User: The target is a replication protein A 14 kDa subunit-like protein from Tenthredinoidea, possibly one domain of it: MIKKRINGQLVSQHIGDQIILLGSINKINPSGTSMELKTSDNMIITVSLSEPIDSHLEGYIEVHGTVQSKSSISCSNFVRFPNEMTEKFDSEQYNDLILLSNTLGSNKWKMSETNTIL

The starting binder is a nanobody: QVQLQESGGGLVQAGGSLRLSCAASGRTSELYAMGWFRQAPGKEREFVTAIGLSDGDTNYADSVKGRFTISRDNAKNTAYLQMNSLKPEDTAVYYCAGIDEEDLSPFNFNFYWGQGTQVTVSS

This is the structural model for those sequences.
Amino acid sequence: MIKKRINGQLVSQHIGDQIILLGSINKINPSGTSMELKTSDNMIITVSLSEPIDSHLEGYIEVHGTVQSKSSISCSNFVRFPNEMTEKFDSEQYNDLILLSNTLGSNKWKMSETNTIL
Amino acid sequence: QVQLQESGGGLVQAGGSLRLSCAASGRTSELYAMGWFRQAPGKEREFVTAIGLSDGDTNYADSVKGRFTISRDNAKNTAYLQMNSLKPEDTAVYYCAGIDEEDLSPFNFNFYWGQGTQVTVSS
């Protein structure tokens, strides 16, 4: 199954879809079972977790999960990034990348599908 | 390294037409998609349209659908934006953009911009 990379504004178009969402950790609840993720386009997305995490976690992560609503994702897995890797993050250009590469509905974004069209 | 050069901007009356070109040079064989963004004074940059360079699929912002058409000439490594039925609200600097498919990650990707071309639509 091919997961699409999205930003916050695209979440509502992908309800029920498996996606990849980048963001910085804004808050984690005391039990470590949910978090608020601040997206590259400054939206707050609630992420529910299948396993509790350290409530002191910080920094950037990519959430792999299923969109549950306009503002919530059920996380199946996430990837953390070292601080030195994230120092050069350009959120505005990342949003442009998402829009240029993912501007249509799921069937129009062809990053993974361009290898099958000729 | 890919360089993008826009041309074709200018002043046009409302209801008129204009055709922008974006010529790509350098290592263009890796380009995956090209497109156009625009920025009006005092506003944030907005997406206008994109075309996939292998499949030819296109996407348009709602504000330009039915009036603008993106196309490409892969032999010339050039994308074109045909703008019809222009309105004063289309006044902006238009930027060509391109991405390649090399190892996309949030912290390491190749996104290329042109320098922009002014489009001014008078009422």

Where do they meet?

Model: Largely along the target's helix around Q93 to T103. The binder's CDR3 residues I99, F109 and F111 gather around target L97, while its P106 and F107 reach a neighboring patch that includes L22. Framework R45 forms a salt bridge with target D96. Numbering is sequential along each chain, with no antibody scheme.

All structures and binding changes here are computed, not measured in a lab. Each mutant carries swaps in the binder and is compared with the template, the best design so far.

User: Is N59L with P106R a gain or a loss for binding?

Model: A large predicted loss. In the template, N59 touches target T103, and P106 rests against target L22 and Y94. The mutant cannot be placed reliably, but a long, charged arginine plausibly suits that nonpolar spot poorly.

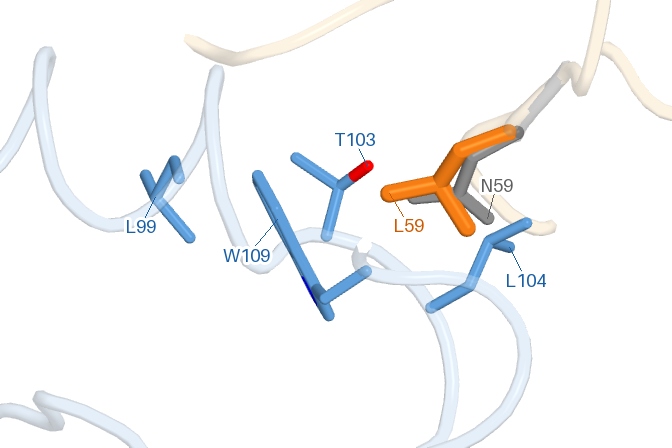
N59L near target T103 and L104, laid onto the earlier pose, with old side chains gray, new ones orange and target residues blue throughout. Throughout, dashed lines are the polar contacts of just the one model drawn; the discussion ignores those that don't recur across predictions.

User: Would L104F with F109L compromise the binder's hold?

Model: Yes, severely, the prediction says. Binder L104 only grazes target L97, whereas F109 lies against Q93, Y94 and L97. No dependable pose emerges, so the cause could be added bulk at 104, the missing ring at 109, or both.

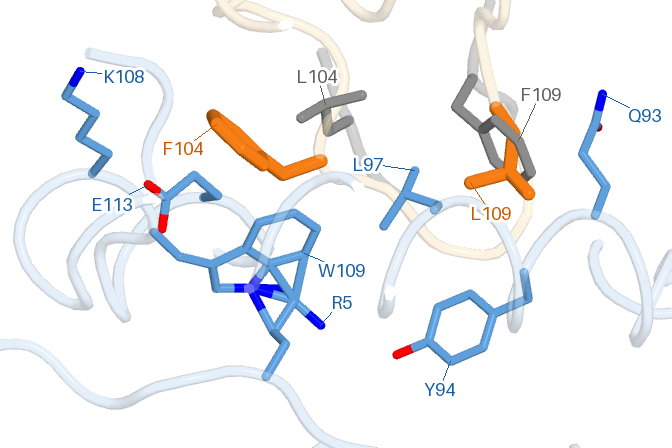
L104F and F109L with target Q93, Y94, L97 and W109.

User: True or false: N59S, I99W and F107Y together would cost binding.

Model: True, and the expected cost is large, with no trustworthy pose. Besides altering the contact with target T103, this puts a bulky indole where I99 meets target L97, L100 and S101. It also adds a hydroxyl to F107, which nestles among target L22, Y60, F81, M85, T86 and F89. Crowding is a possible cause.

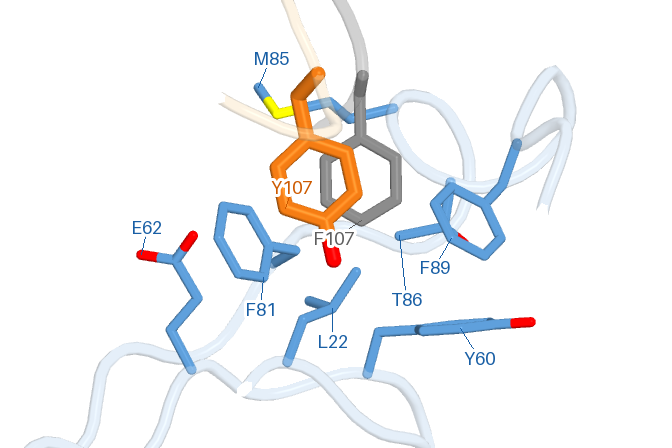
F107Y laid onto the earlier pose, among target L22, Y60, F81 and F89.

User: True or false: Y32W with D55E would outperform the template.

Model: True, it is predicted to bind better. Y32 has no stable contact, but W32 reaches target K108, and an indole offers a broad face for lysine's long chain. Position 55 makes no lasting contact either way, so the tryptophan is the likelier contributor, though it is not tested alone. Both swaps enter the template.

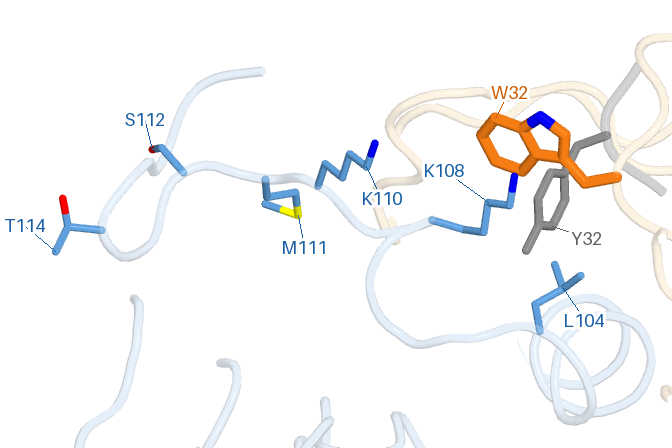
Y32W near target L104, K108 and K110.

User: Does binding survive F107N with F109K intact?

Model: No, it weakens greatly in the model. N107 keeps only target F81 from the old pocket, and K109 leaves the helix. The binder shifts and picks up contacts with target S101 and T103, which apparently cannot make up for the lost aromatic packing.

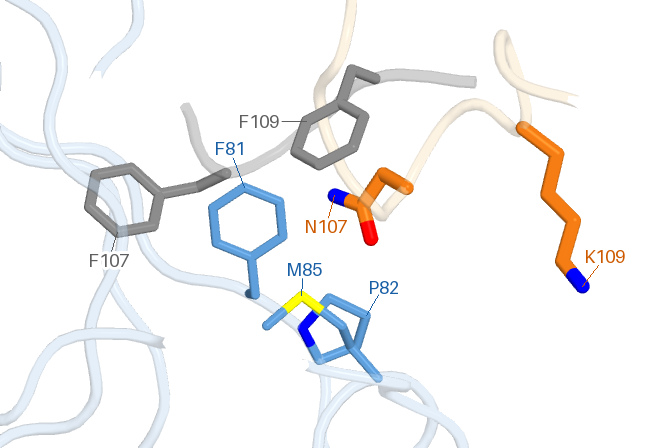
F107N and F109K near target F81 and M85, with the old binder laid onto the new pose.

User: Is E102Q with F109D a gain or a loss?

Model: A predicted loss. Position 102 stays out of contact, while D109 gives up target Q93, Y94 and L97, probably because a short carboxylate cannot cover them as a ring does. The pose moves, and binder I99, F107 and F111 each lose some packing, although binder D103 gains a salt bridge with target R5.

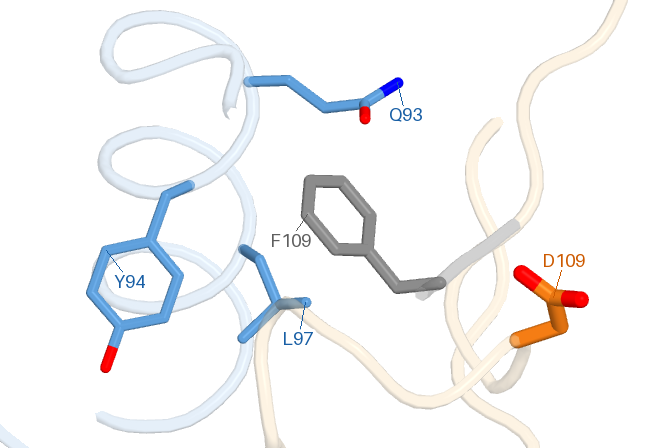
F109D with target Q93, Y94 and L97.

User: Would W32L with P106S loosen the hold?

Model: Yes, it is expected to loosen sharply, and the pose becomes uncertain. The swaps remove the indole beside target K108 and the proline against target L22, Y94 and W109. Proline also restricts the backbone, so serine may leave CDR3 too flexible.

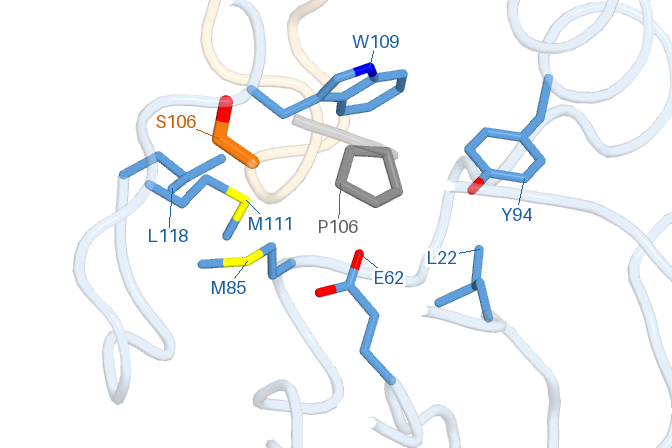
P106S laid onto the earlier pose, near target L22, Y94 and W109.

User: True or false: I99L, L104N and F107H would cost binding.

Model: True, a great deal by prediction. Binder I99 and L104 both touch target L97 in the template, with L104 also reaching K108 and W109. Histidine is smaller and more polar than F107 and may fill its pocket poorly, but without a credible pose no single swap can be blamed.

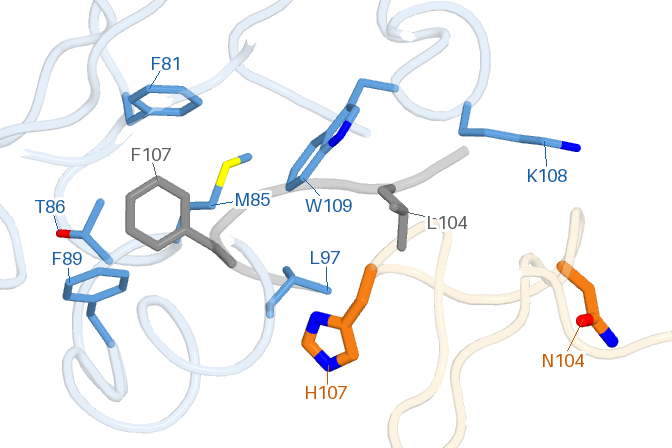
F107H and L104N laid onto the earlier pose, with target F81, F89, L97 and W109.

User: True or false: D57N with P106Q would beat the template.

Model: False, it is predicted to fall far short, and no reliable complex forms in the model. D57 merely brushes target T103, so suspicion falls more on the proline, whose compact ring gives way to a flexible, polar chain.

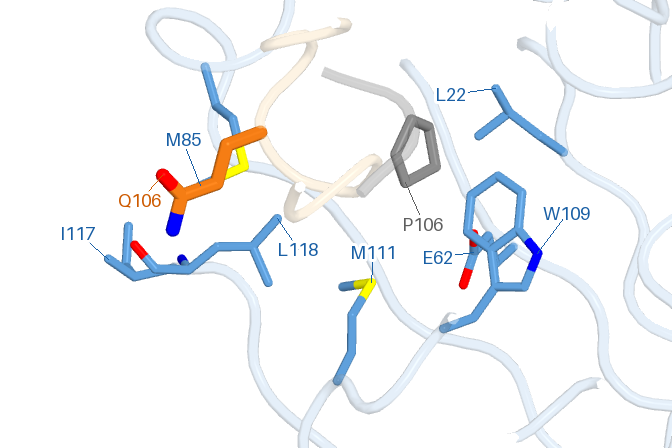
P106Q laid onto the earlier pose, near target L22, E62 and W109.

User: Does binding come through S105Y with F109L intact?

Model: No, predicted binding drops steeply. L109 still meets target Q93, Y94 and L97, and Y105 skims M111, where serine also skims W109 and L118. These modest contact changes do not explain so large a drop.

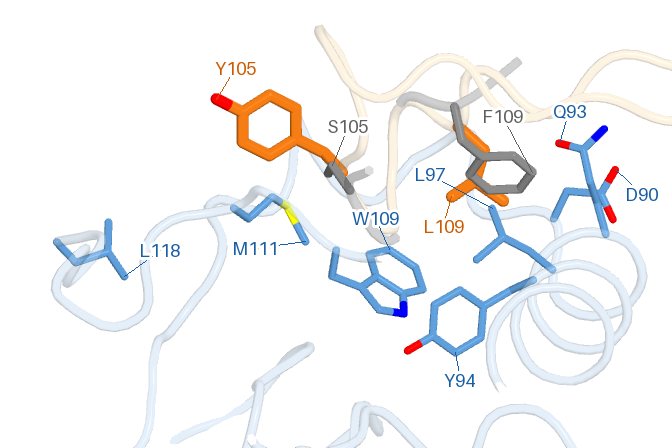
F109L and S105Y with target Y94, L97, W109 and M111.

User: Is A33F with F107G a gain or a loss?

Model: A heavy loss in the prediction, with no convincing pose. Glycine has no side chain to fill the F107 pocket. A33 lies just at the edge of target L100 and L104, and whether a ring fits there cannot be judged from this pair.

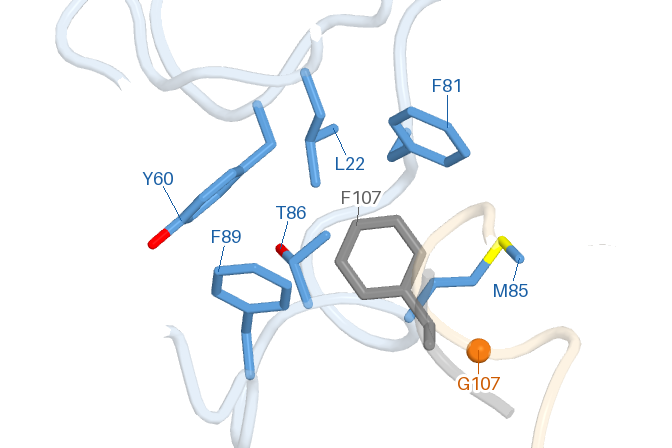
F107G among target L22, Y60, F81, M85 and F89.

User: Would L104I with F111K compromise the hold?

Model: Yes, the modelled hold is much weaker and the binder shifts. F111 covers target Q93, D96, L97 and L100, but K111 finds no steady partner, even with that aspartate on the helix. I104 only brushes target R5 and W109, giving up L97 and K108. Losing both contacts with L97 probably matters.

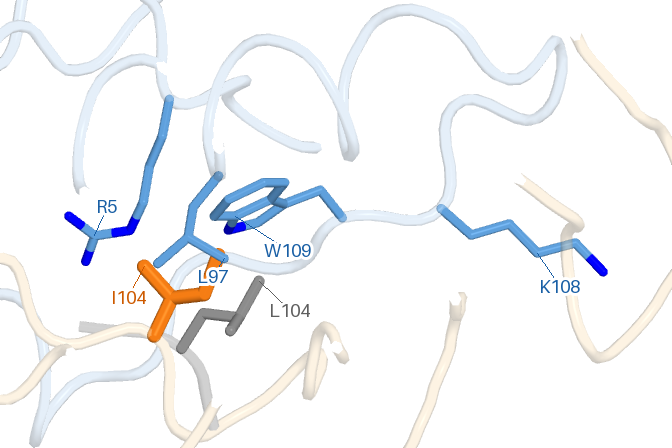
L104I with target R5, L97, K108 and W109.

User: True or false: A33I, I99V and S105E would cost binding.

Model: False, predicted binding improves. I33 settles against target L100, S101 and L104, while the shorter V99 keeps only L97, so position 33 seems to take over surface from 99. E105 lies along target K110, and binder E101 gains a salt bridge with target K108. The credit cannot be divided, and all three swaps join the template.

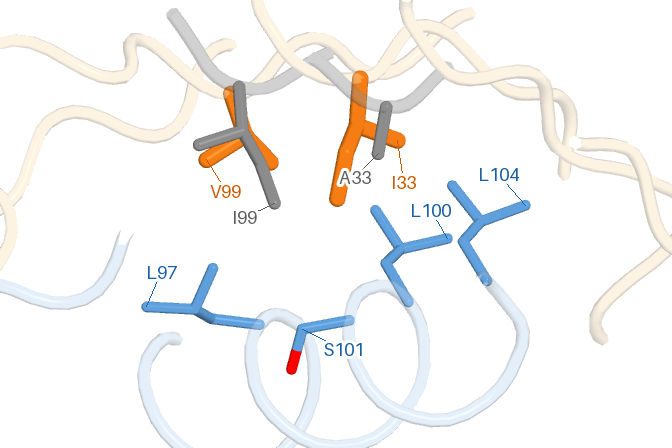
A33I and I99V with target L97, L100, S101 and L104.

User: True or false: V99I, E105D and P106T would outperform the template.

Model: False, it is expected to underperform. I99 regains target L100 and S101, and T106 hydrogen bonds to target R5 and E62 while trading Y94 for F81. But the shorter D105 loses target K110, and the salt bridges from binder E101 and D103 to target K108 and K110 disappear. Those losses seem to outweigh the new bonds.

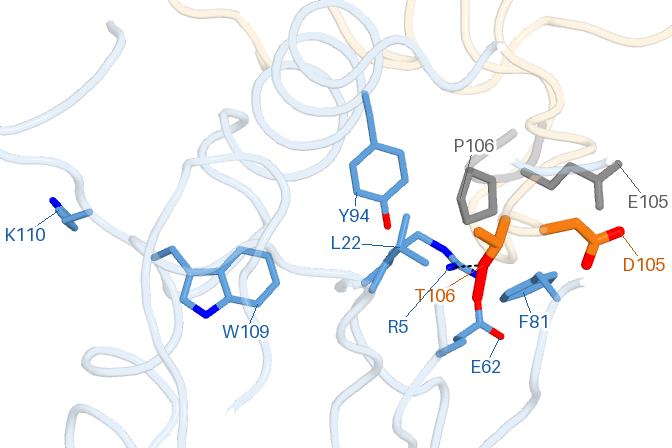
P106T and E105D with target R5, L22, E62 and K110.

User: Does binding survive F107Y with F111Y intact?

Model: No, the computed decline is large. Y107 retains only target F81 and M85, and Y111 only L97. The pose shifts, and binder W32 and E101 lose their packing with target K108. Each swap adds just a hydroxyl, suggesting that at least one site has little tolerance for extra size or polarity.

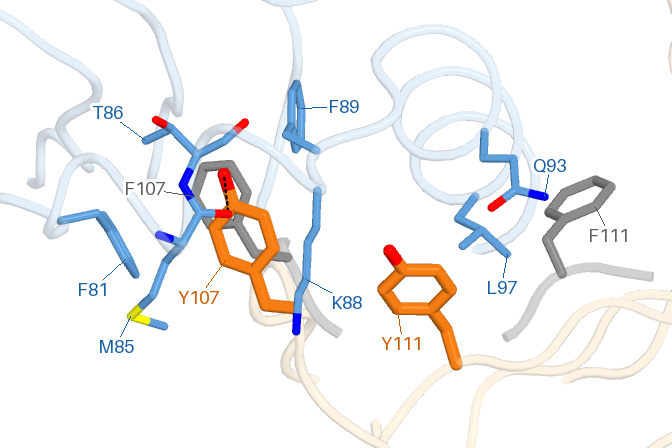
F107Y and F111Y with target F81, M85, F89 and L97.

User: Is G35S with L104N a gain or a loss?

Model: A predicted gain, and both swaps are kept. S35 touches target L100, which glycine does not. N104 gives up target L97 but hydrogen bonds to the backbone of K108, keeping its W109 contact and its backbone bond with K110. Binder W32 and D57 also engage target S106. An amide may suit this loop's available backbone, so the earlier loss with L104N may reflect its companion swaps or the different template.

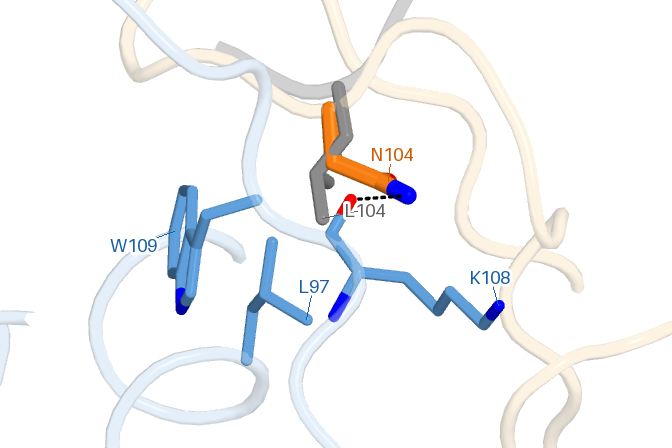
L104N with target L97, K108 and W109.

User: Which design is best overall?

Model: That last mutant, with Y32W, A33I, G35S, D55E, I99V, L104N and S105E. It has a confidently modelled interface and far better predicted binding than the start.

Its sequence is: QVQLQESGGGLVQAGGSLRLSCAASGRTSELWIMSWFRQAPGKEREFVTAIGLSEGDTNYADSVKGRFTISRDNAKNTAYLQMNSLKPEDTAVYYCAGVDEEDNEPFNFNFYWGQGTQVTVSS

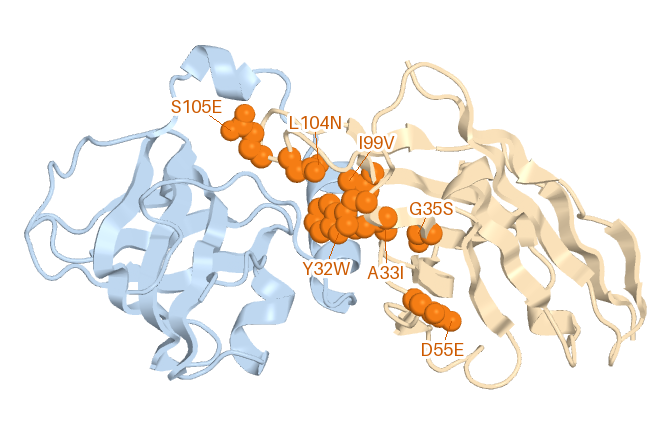
The final complex, with the target pale blue, the binder pale orange and side chains that differ from the start as orange spheres.

User: What does this target want from a binder?

Model: The predictions favor a nonpolar CDR3 core: F107 in the pocket around target Y60, F81 and F89, F109 and F111 on the helix around L97, and P106 against L22. Every mutant altering one of these fares worse, though always alongside other swaps.

Around that core, they favor compact side chains, with V99 on target L97 and I33 and S35 on L100, beside framework F37 and F47. The target's loop from G105 to K110 appears to suit tryptophan at 32, hydrogen bonding from D57 and N104, and glutamates at 101 and 105 for its lysines. Binder R45 keeps its salt bridge with target D96.

The predictions argue against charging, shrinking or hydroxylating the core phenylalanines, replacing the proline, or giving up those lysine contacts for hydrogen bonds elsewhere.